# Changes to a minibinder against SpoVG

The target was the putative septation protein SpoVG from Exiguobacterium sibiricum.

Target sequence: MNVTDVKIRRVVAEGRMKALASITLDHEFVVHDLRVIEGNSGLFVAMPSKRTQEGIFRDVAHPINALMRKKVEDSVLEAYAIREENGEASELELAALEATDPS

Starting binder sequence: MSEKRAKKLERYIRLSAAYAKEIVREMGGDDPKVAKDDRERALYKLEANAGIVLAEEGEDGELSDEEIEFIEKLFKEYWKAQ

The predicted pose of the binder on its target:
């Protein structure tokens, strides 16, 4: 099973949570609400989760082995790194558009 | 930090640490090196969710630096006890 697309949906600079992402598996299945989180040893990816009746968060989807976890994480972090490089350019481009678009 | 707020965080941390360690074991986490990395990941995921837990229980969802240190210290104690 392979990650065939990654979309960084939102970049957040608040606390340890840095971004929301979606992944597509084998061109056929999408998982939303993955999170890029900053740990002490670098960034990692958390799977989407819901709060249970017991009051803890359980993943609604997760890899069941280390190889699949690595595939998901490497793909999402690569997309995040590219987005961060382009994010500064996009912010400058957006600001320039706003300055020249009076509407 | 109020005693009521601390009790809510303590319960959340205790239950979350137990669950996180169970998941690490299910993923074949007998390797101590992998288990340590997975412990750190579980901690920061839990920390990221702690404000949501507090807000849903009628507390202020914004965590102070003292509360973050409390979460981290207590999680590591409960993880070791599992």
């Amino acid at each position: 099973m392979n990650v065939t697309d990654v979309k960084i949906r939102r970049v957040v600079a608040e606390g340890r949570m840095k971004a929301l992402a979606s992944i597509t598996l084998d061109h056929e299945f999408v998982v939303h609400d993955l999170r890029v989180i900053e740990g002490n040893s670098g960034l990692f990816v958390a799977m989407p989760s819901k709060r249970t009746q017991e009051g803890i968060f359980r993943d609604v989807a997760h890899p069941i082995n280390a190889l699949m976890r690595k595939k998901v994480e490497d793909s999402v972090l690569e997309a995040y790194a590219i987005r961060e490089e382009n994010g500064e350019a996009s912010e400058l481009e957006l600001a320039a558009l706003e300055a020249t678009d009076p509407s | 930090m109020s005693e009521k707020r601390a009790k809510k965080l303590e319960r959340y941390i205790r239950l979350s640490a137990a669950y996180a360690k169970e998941i690490v074991r299910e993923m074949g986490g007998d390797d101590p090196k992998v288990a340590k990395d997975d412990r750190e990941r579980a901690l920061y995921k839990l920390e990221a969710n702690a404000g949501i837990v507090l807000a849903e229980e009628g507390e202020d969802g914004e965590l102070s630096d003292e509360e973050i240190e409390f979460i981290e210290k207590l999680f590591k104690e409960y993880w070791k006890a599992q």

All structures and binding outcomes here were computed, not measured.

## Binder helix 2 and the surface around target F44

Mutant 1 changed M to W at position 27 and R to Y at position 41. With this pair included, the binder was predicted to underperform the starting design, which remained the current lead. Binder M27 had only grazed target P63, while binder R41 had rested on target F44 and formed a salt bridge with target E73. Tyrosine cannot supply that charge, but the mutant could not be placed reliably on the target, so the cause stayed uncertain.

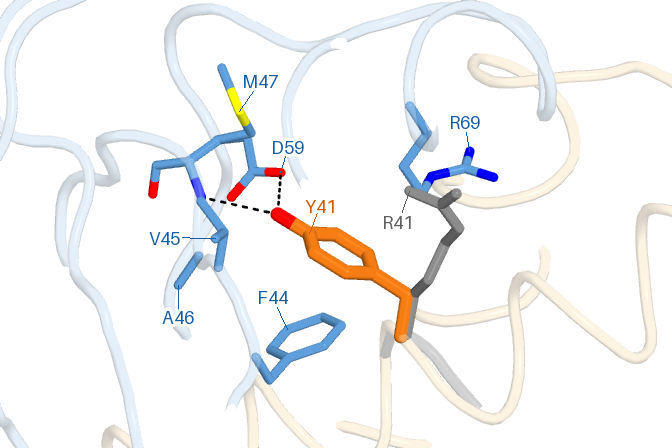
R to Y at position 41, with the old binder overlaid on the new pose, the old side chain gray, the new one orange, and target residues including F44 and R69 blue. In every panel, a dashed line is a polar contact in that particular model; the text follows the consensus of the predictions, so the two can differ.

Mutant 2, D to E at position 38 and Y to I at position 44: predicted binding far tighter than the current lead's. Binder E38 kept the salt bridge to target R69. Binder I44 touched target R16, G39 and F44 as tyrosine had, but gave up a hydrogen bond to target N40. Elsewhere, binder Y19 gained a hydrogen bond to the target's D59 backbone and binder E22 paired with target R58, although salt bridges to target R16 disappeared. A longer acid or a smaller residue at 44 may have let helix 1 settle better. Both changes were carried forward.

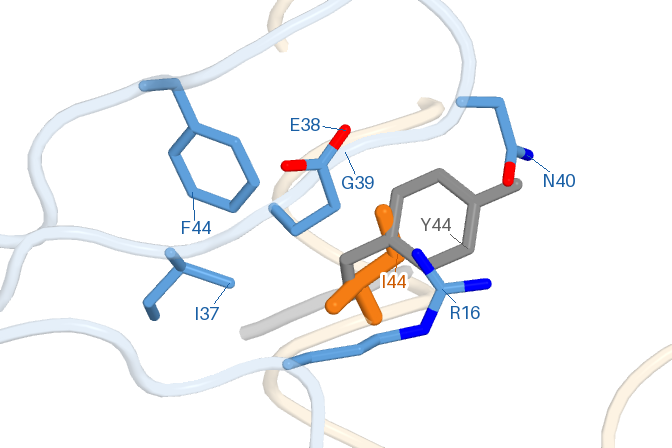
Y to I at position 44, with target R16, G39, N40 and F44.

## Binder helix 1 and the target stretch from E54 to R69

Mutant 3 assessed Y to V at position 12 and E to W at position 38; the modelled binder underperformed the current lead. Binder Y12 had leaned on target I56, which valine scarcely reached. Binder W38 lay against target R69 but could not balance its charge. Either loss could have mattered.

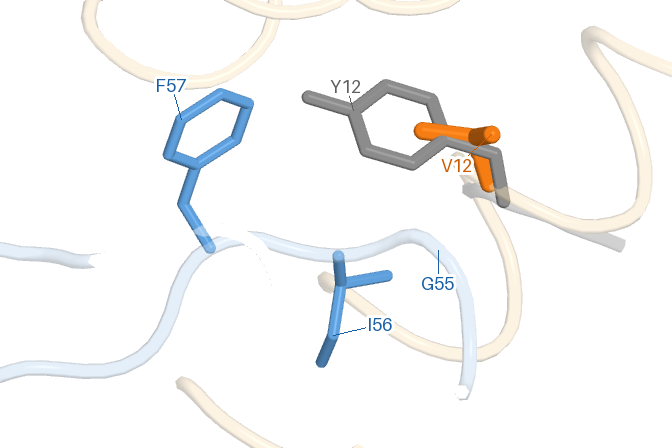
Y to V at position 12, with target G55, I56 and F57.

Mutant 4 changed K to R at position 7, M to L at position 27 and I to L at position 44. As long as these were included, the binder was expected to fall far behind the current lead. Position 7 made no lasting contact either way. Binder L27 kept target I64 and N65 but lost methionine's reach to target R69, and binder L44 lost target R16. Binder I23 and E26 also lost contacts with target H62. These changes preserved chemical character, so shape was the likelier problem.

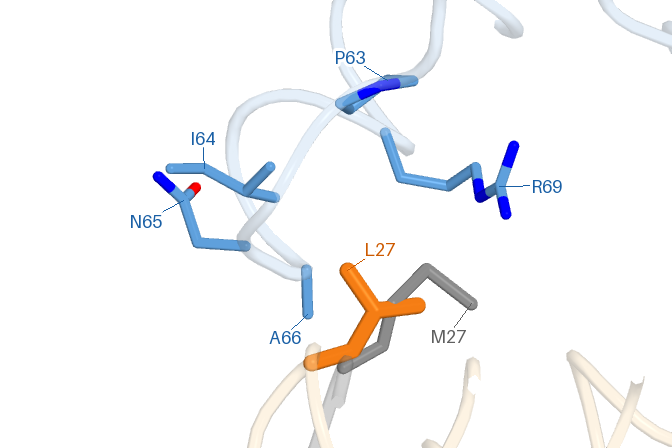
M to L at position 27, with target I64, N65 and R69.

Mutant 5, Y to E at position 19 and M to I at position 27: predicted binding far looser than the current lead's. Binder E19 formed a salt bridge with target R58 but lost tyrosine's hydrogen bond to the target's D59 backbone, and binder E22 lost its own bridge to that arginine. The new acid may merely have displaced an existing partner. Binder I27 left target I64 and N65 and made a backbone hydrogen bond with target A66.

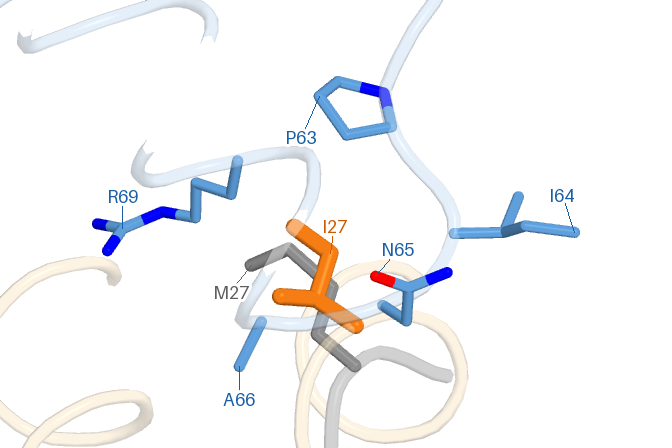
M to I at position 27, with target I64, N65, A66 and R69.

Mutant 6 assessed M to I at position 27, L to V at position 46 and K to Y at position 76; the binder was predicted to slightly outperform the current lead. Binder I27 stayed against target N65, let go of target I64 and R69, and bonded backbone to backbone with target A66. Positions 46 and 76 had no persistent target contact before or after, so the small gain could not be assigned. All three changes were kept. The result also suggested that E19 had been the main liability in mutant 5.

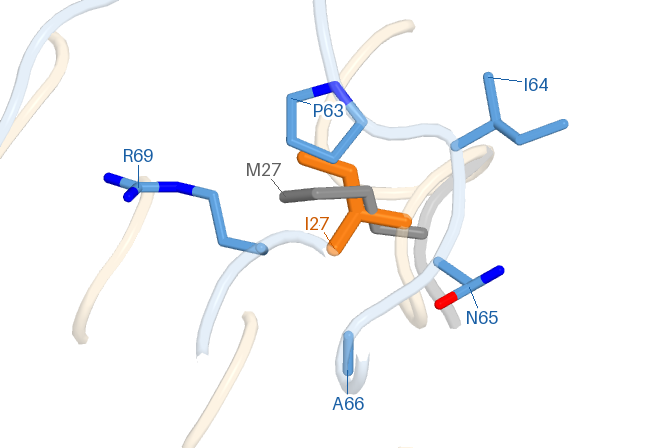
M to I at position 27, with target P63 to A66 and R69.

Mutant 7 changed I to F at position 27 and E to F at position 56. With both included, the binder was predicted to trail the current lead. Binder F27 spread over target P63 to A66 and R69, while binder F56 replaced a salt bridge to target R51 with simple packing. The broader contact may not have repaid the lost charge pair, or the ring at 27 may itself have fitted poorly.

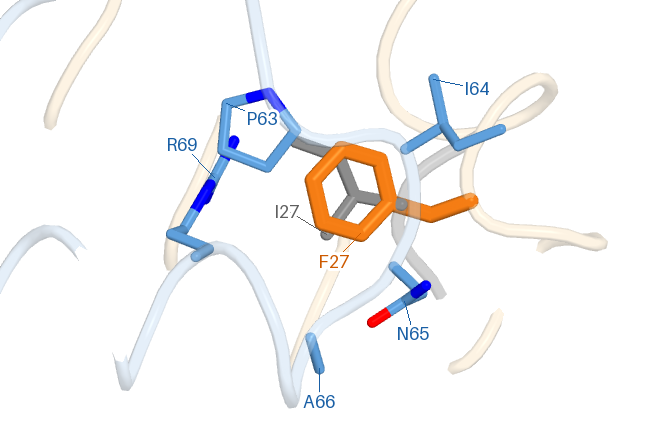
I to F at position 27, with target P63 to A66 and R69.

## The middle of binder helix 2 and the target's strands

Mutant 8, L to K at position 15, R to M at position 39 and I to Y at position 44: computed binding far looser than the current lead's. Binder K15 kept target I56 and added a hydrogen bond to the target's E54 backbone, while position 39 stayed out of steady contact. Binder Y44 kept target F44 but exchanged target G39 for a hydrogen bond to target S41. The bond from binder Y19 to target D59 vanished. The bulky ring may have shifted the binder at the expense of helix 1.

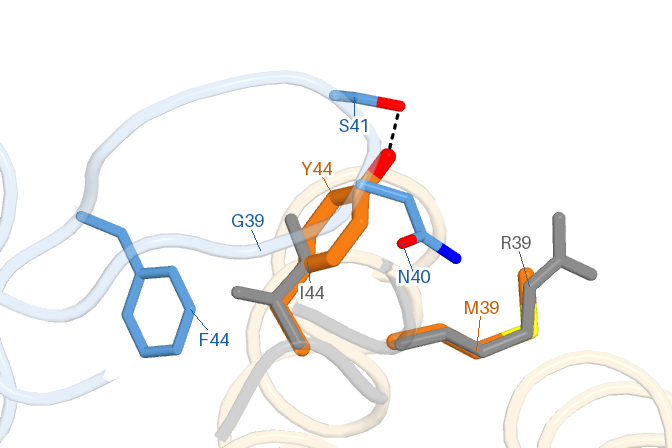
I to Y at position 44 and R to M at position 39, with the old binder overlaid on the new pose beside target G39, N40, S41 and F44.

Mutant 9 assessed N to W at position 49 and V to W at position 53; the modelled binder fell far short of the current lead. Binder N49 had touched target F57, and binder V53 target R51. The tryptophans kept those partners, with binder W49 also reaching target R35, I37 and A46, and binder W53 reaching target F57 and the G55 backbone. However, binder Y12, E26 and I27 each lost a contact, suggesting that bulk here pried helix 1 away.

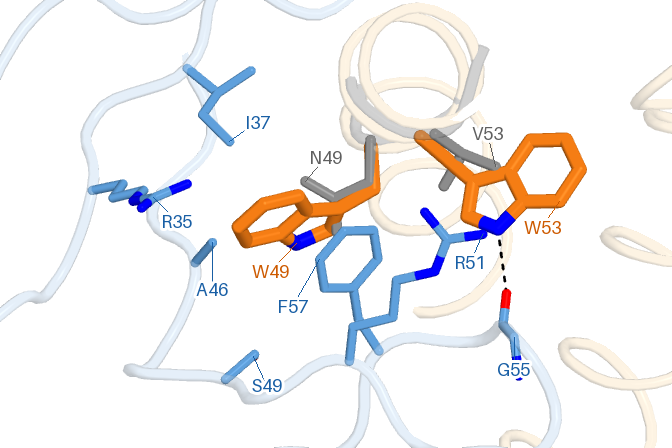
N to W at position 49 and V to W at position 53, with the old binder overlaid on the new pose beside target R35, I37, R51 and F57.

Mutant 10 changed L to K at position 15 and I to A at position 44. As long as both were included, the binder was predicted to outbind the current lead. Binder K15 only brushed target E54 and I56, where leucine had sat against the latter. Binder A44 met target I37 instead of G39 and F44, while binder E40 moved onto target F44 and binder R41 onto target R69. The small methyl group plausibly let helix 2 sit closer, though its effect was not isolated. Both changes were carried forward.

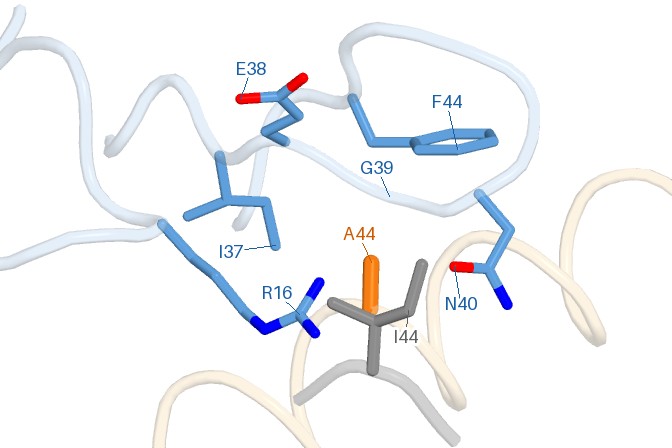
I to A at position 44, with target I37, G39 and F44.

Mutant 11, K to R at position 4 and A to L at position 48: predicted binding looser than the current lead's. Position 4 had no regular partner either way. Binder A48 had skimmed target R16, whereas leucine reached target M17 and I37. Meanwhile binder A44 lost target I37, and binder E38 lost its salt bridge to target R69. Leucine may have crowded a surface that its neighbour already occupied.

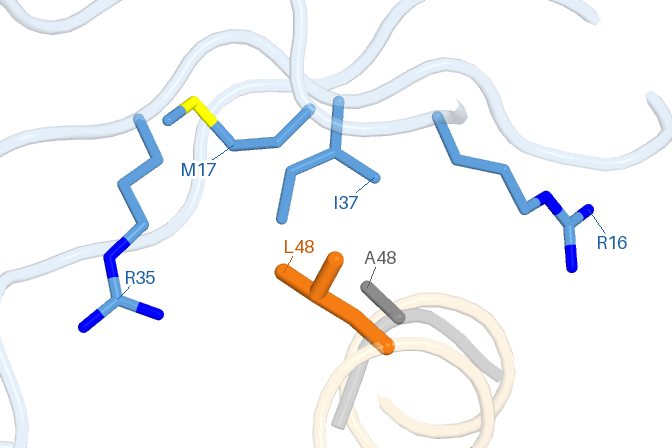
A to L at position 48, with target R16, M17, R35 and I37.

Mutant 12 assessed R to V at position 41 and L to S at position 43; the binder was computed to underperform the current lead. Binder V41 touched target F44 and A46 but lacked arginine's salt bridge to target E73 and hydrogen bond to the target's V45 backbone. Binder S43 gave up only a faint contact with target N40. Losing arginine seemed the likelier cause, even though it had sat near the like charge of target R69.

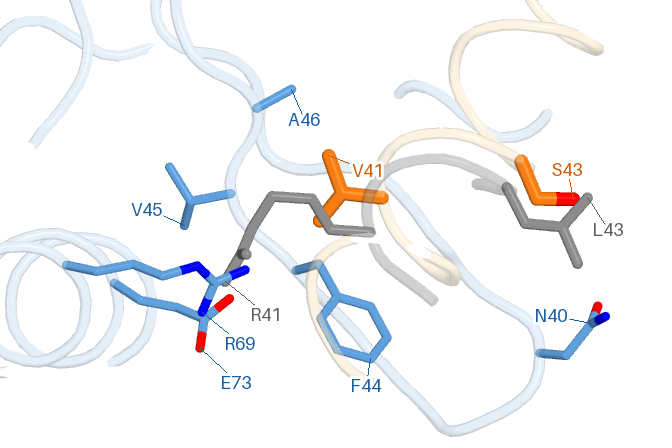
R to V at position 41 and L to S at position 43, with target N40, F44, V45, R69 and E73.

Mutant 13 changed K to L at position 15, A to I at position 44 and L to K at position 74. With these included, the binder was expected to bind less well than the current lead. Binder L15 returned to target I56, and binder I44 left target I37 for G39 and F44. Binder E22 lost target R58, and binder I27 lost target I64 and N65. This reversal supported the pairing of binder K15 and A44, although the new charge at position 74, which never held the target, could have affected the fold.

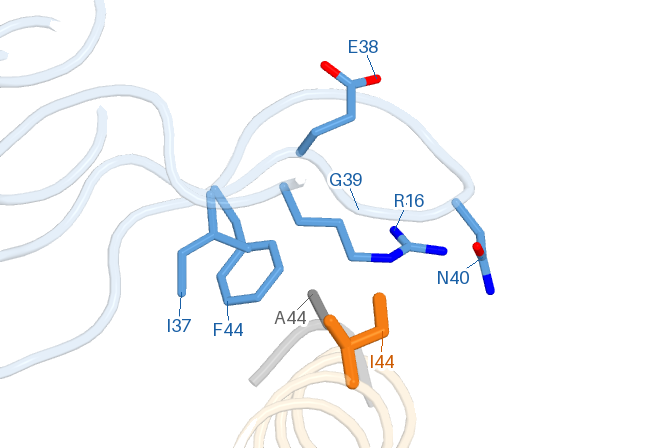
A to I at position 44, with target I37, G39 and F44.

## Binder position 27 and the loop around target I64

Mutant 14, I to L at position 27 and A to L at position 44: predicted binding far looser than the current lead's. Binder L27 touched target I64 and N65 just as isoleucine had, while binder L44 traded target I37 for G39 and F44. Binder Y19, E22 and I23 lost their links to target D59, R58 and H62, respectively. Bulk at 44 was again a plausible cause, but the same two leucines had appeared together in mutant 4, so neither could be blamed alone.

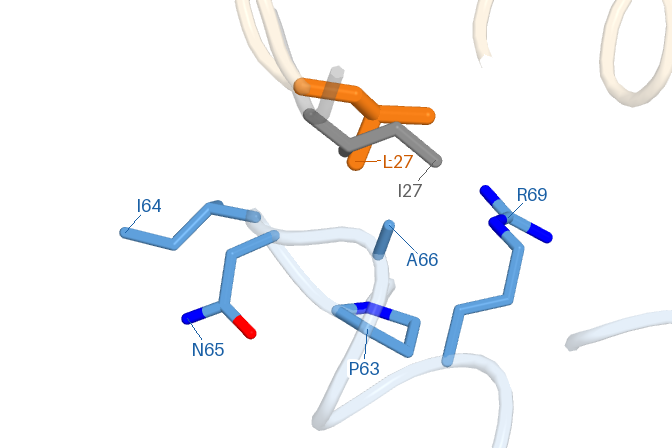
I to L at position 27, with target P63, I64 and N65.

Mutant 15 assessed I to E at position 27, E to H at position 40 and E to Q at position 47; the modelled binder underperformed the current lead. Binder E27 kept target I64 and N65 and added a salt bridge to target R69, and binder H40 stayed on target F44. Binder Q47 held target R16 by a hydrogen bond in place of a salt bridge. That trade, along with contacts lost between binder I23 and E26 and target H62, may have outweighed the new charge pair.

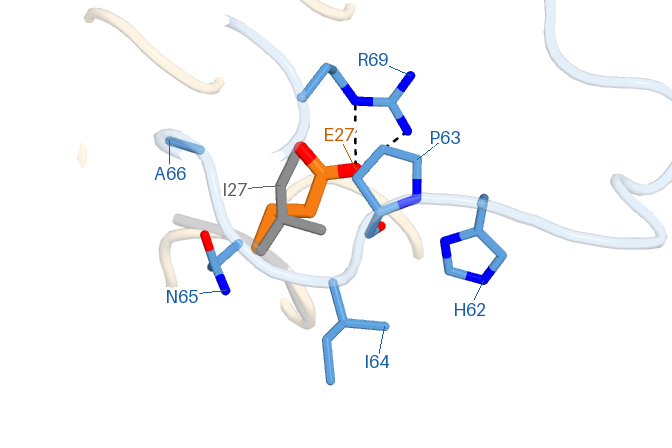
I to E at position 27, with target H62, I64, N65 and R69.

## The whole interface

Mutant 10 was the best design overall, predicted to bind far better than the start through a confidently modelled interface. It differed from the starting binder by K15, I27, E38, A44, V46 and Y76.

Final binder sequence: MSEKRAKKLERYIRKSAAYAKEIVREIGGDDPKVAKDERERALAKVEANAGIVLAEEGEDGELSDEEIEFIEKLFYEYWKAQ

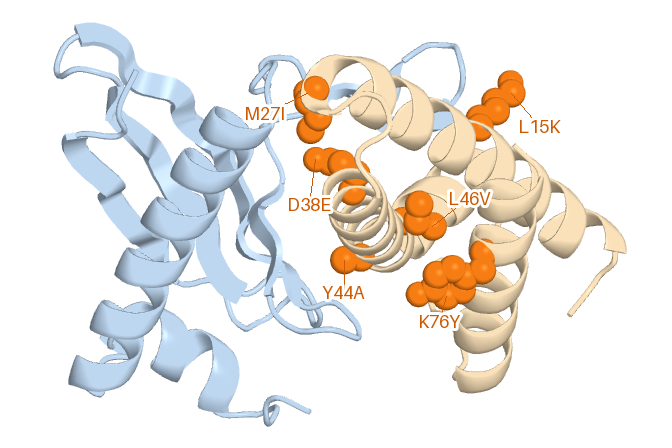
The final complex, with the target pale blue, the binder pale orange and the side chains that differ from the start as orange spheres.

On binder helix 1, the predictions favored tyrosines at 12 and 19 against target I56, with the latter also bonding to the target's D59 backbone. Binder I23, E26 and I27 lined the target loop from H62 to N65. On helix 2, they favored small side chains at 44 and 48, modest ones at 49 and 53, and arginine at 41 to reach target F44, V45 and E73. Glutamates at binder positions 22, 38 and 47 matched target R58, R69 and R16, respectively, and those at 56 and 57 shared target R51.

Because changes always came in groups, these preferences remained inferences. The predictions disfavored added bulk in the middle of helix 2, leucines at 27 and 44 together, and the exchange of salt bridges for aromatic packing. They favored keeping both helices seated over adding contacts at any one position.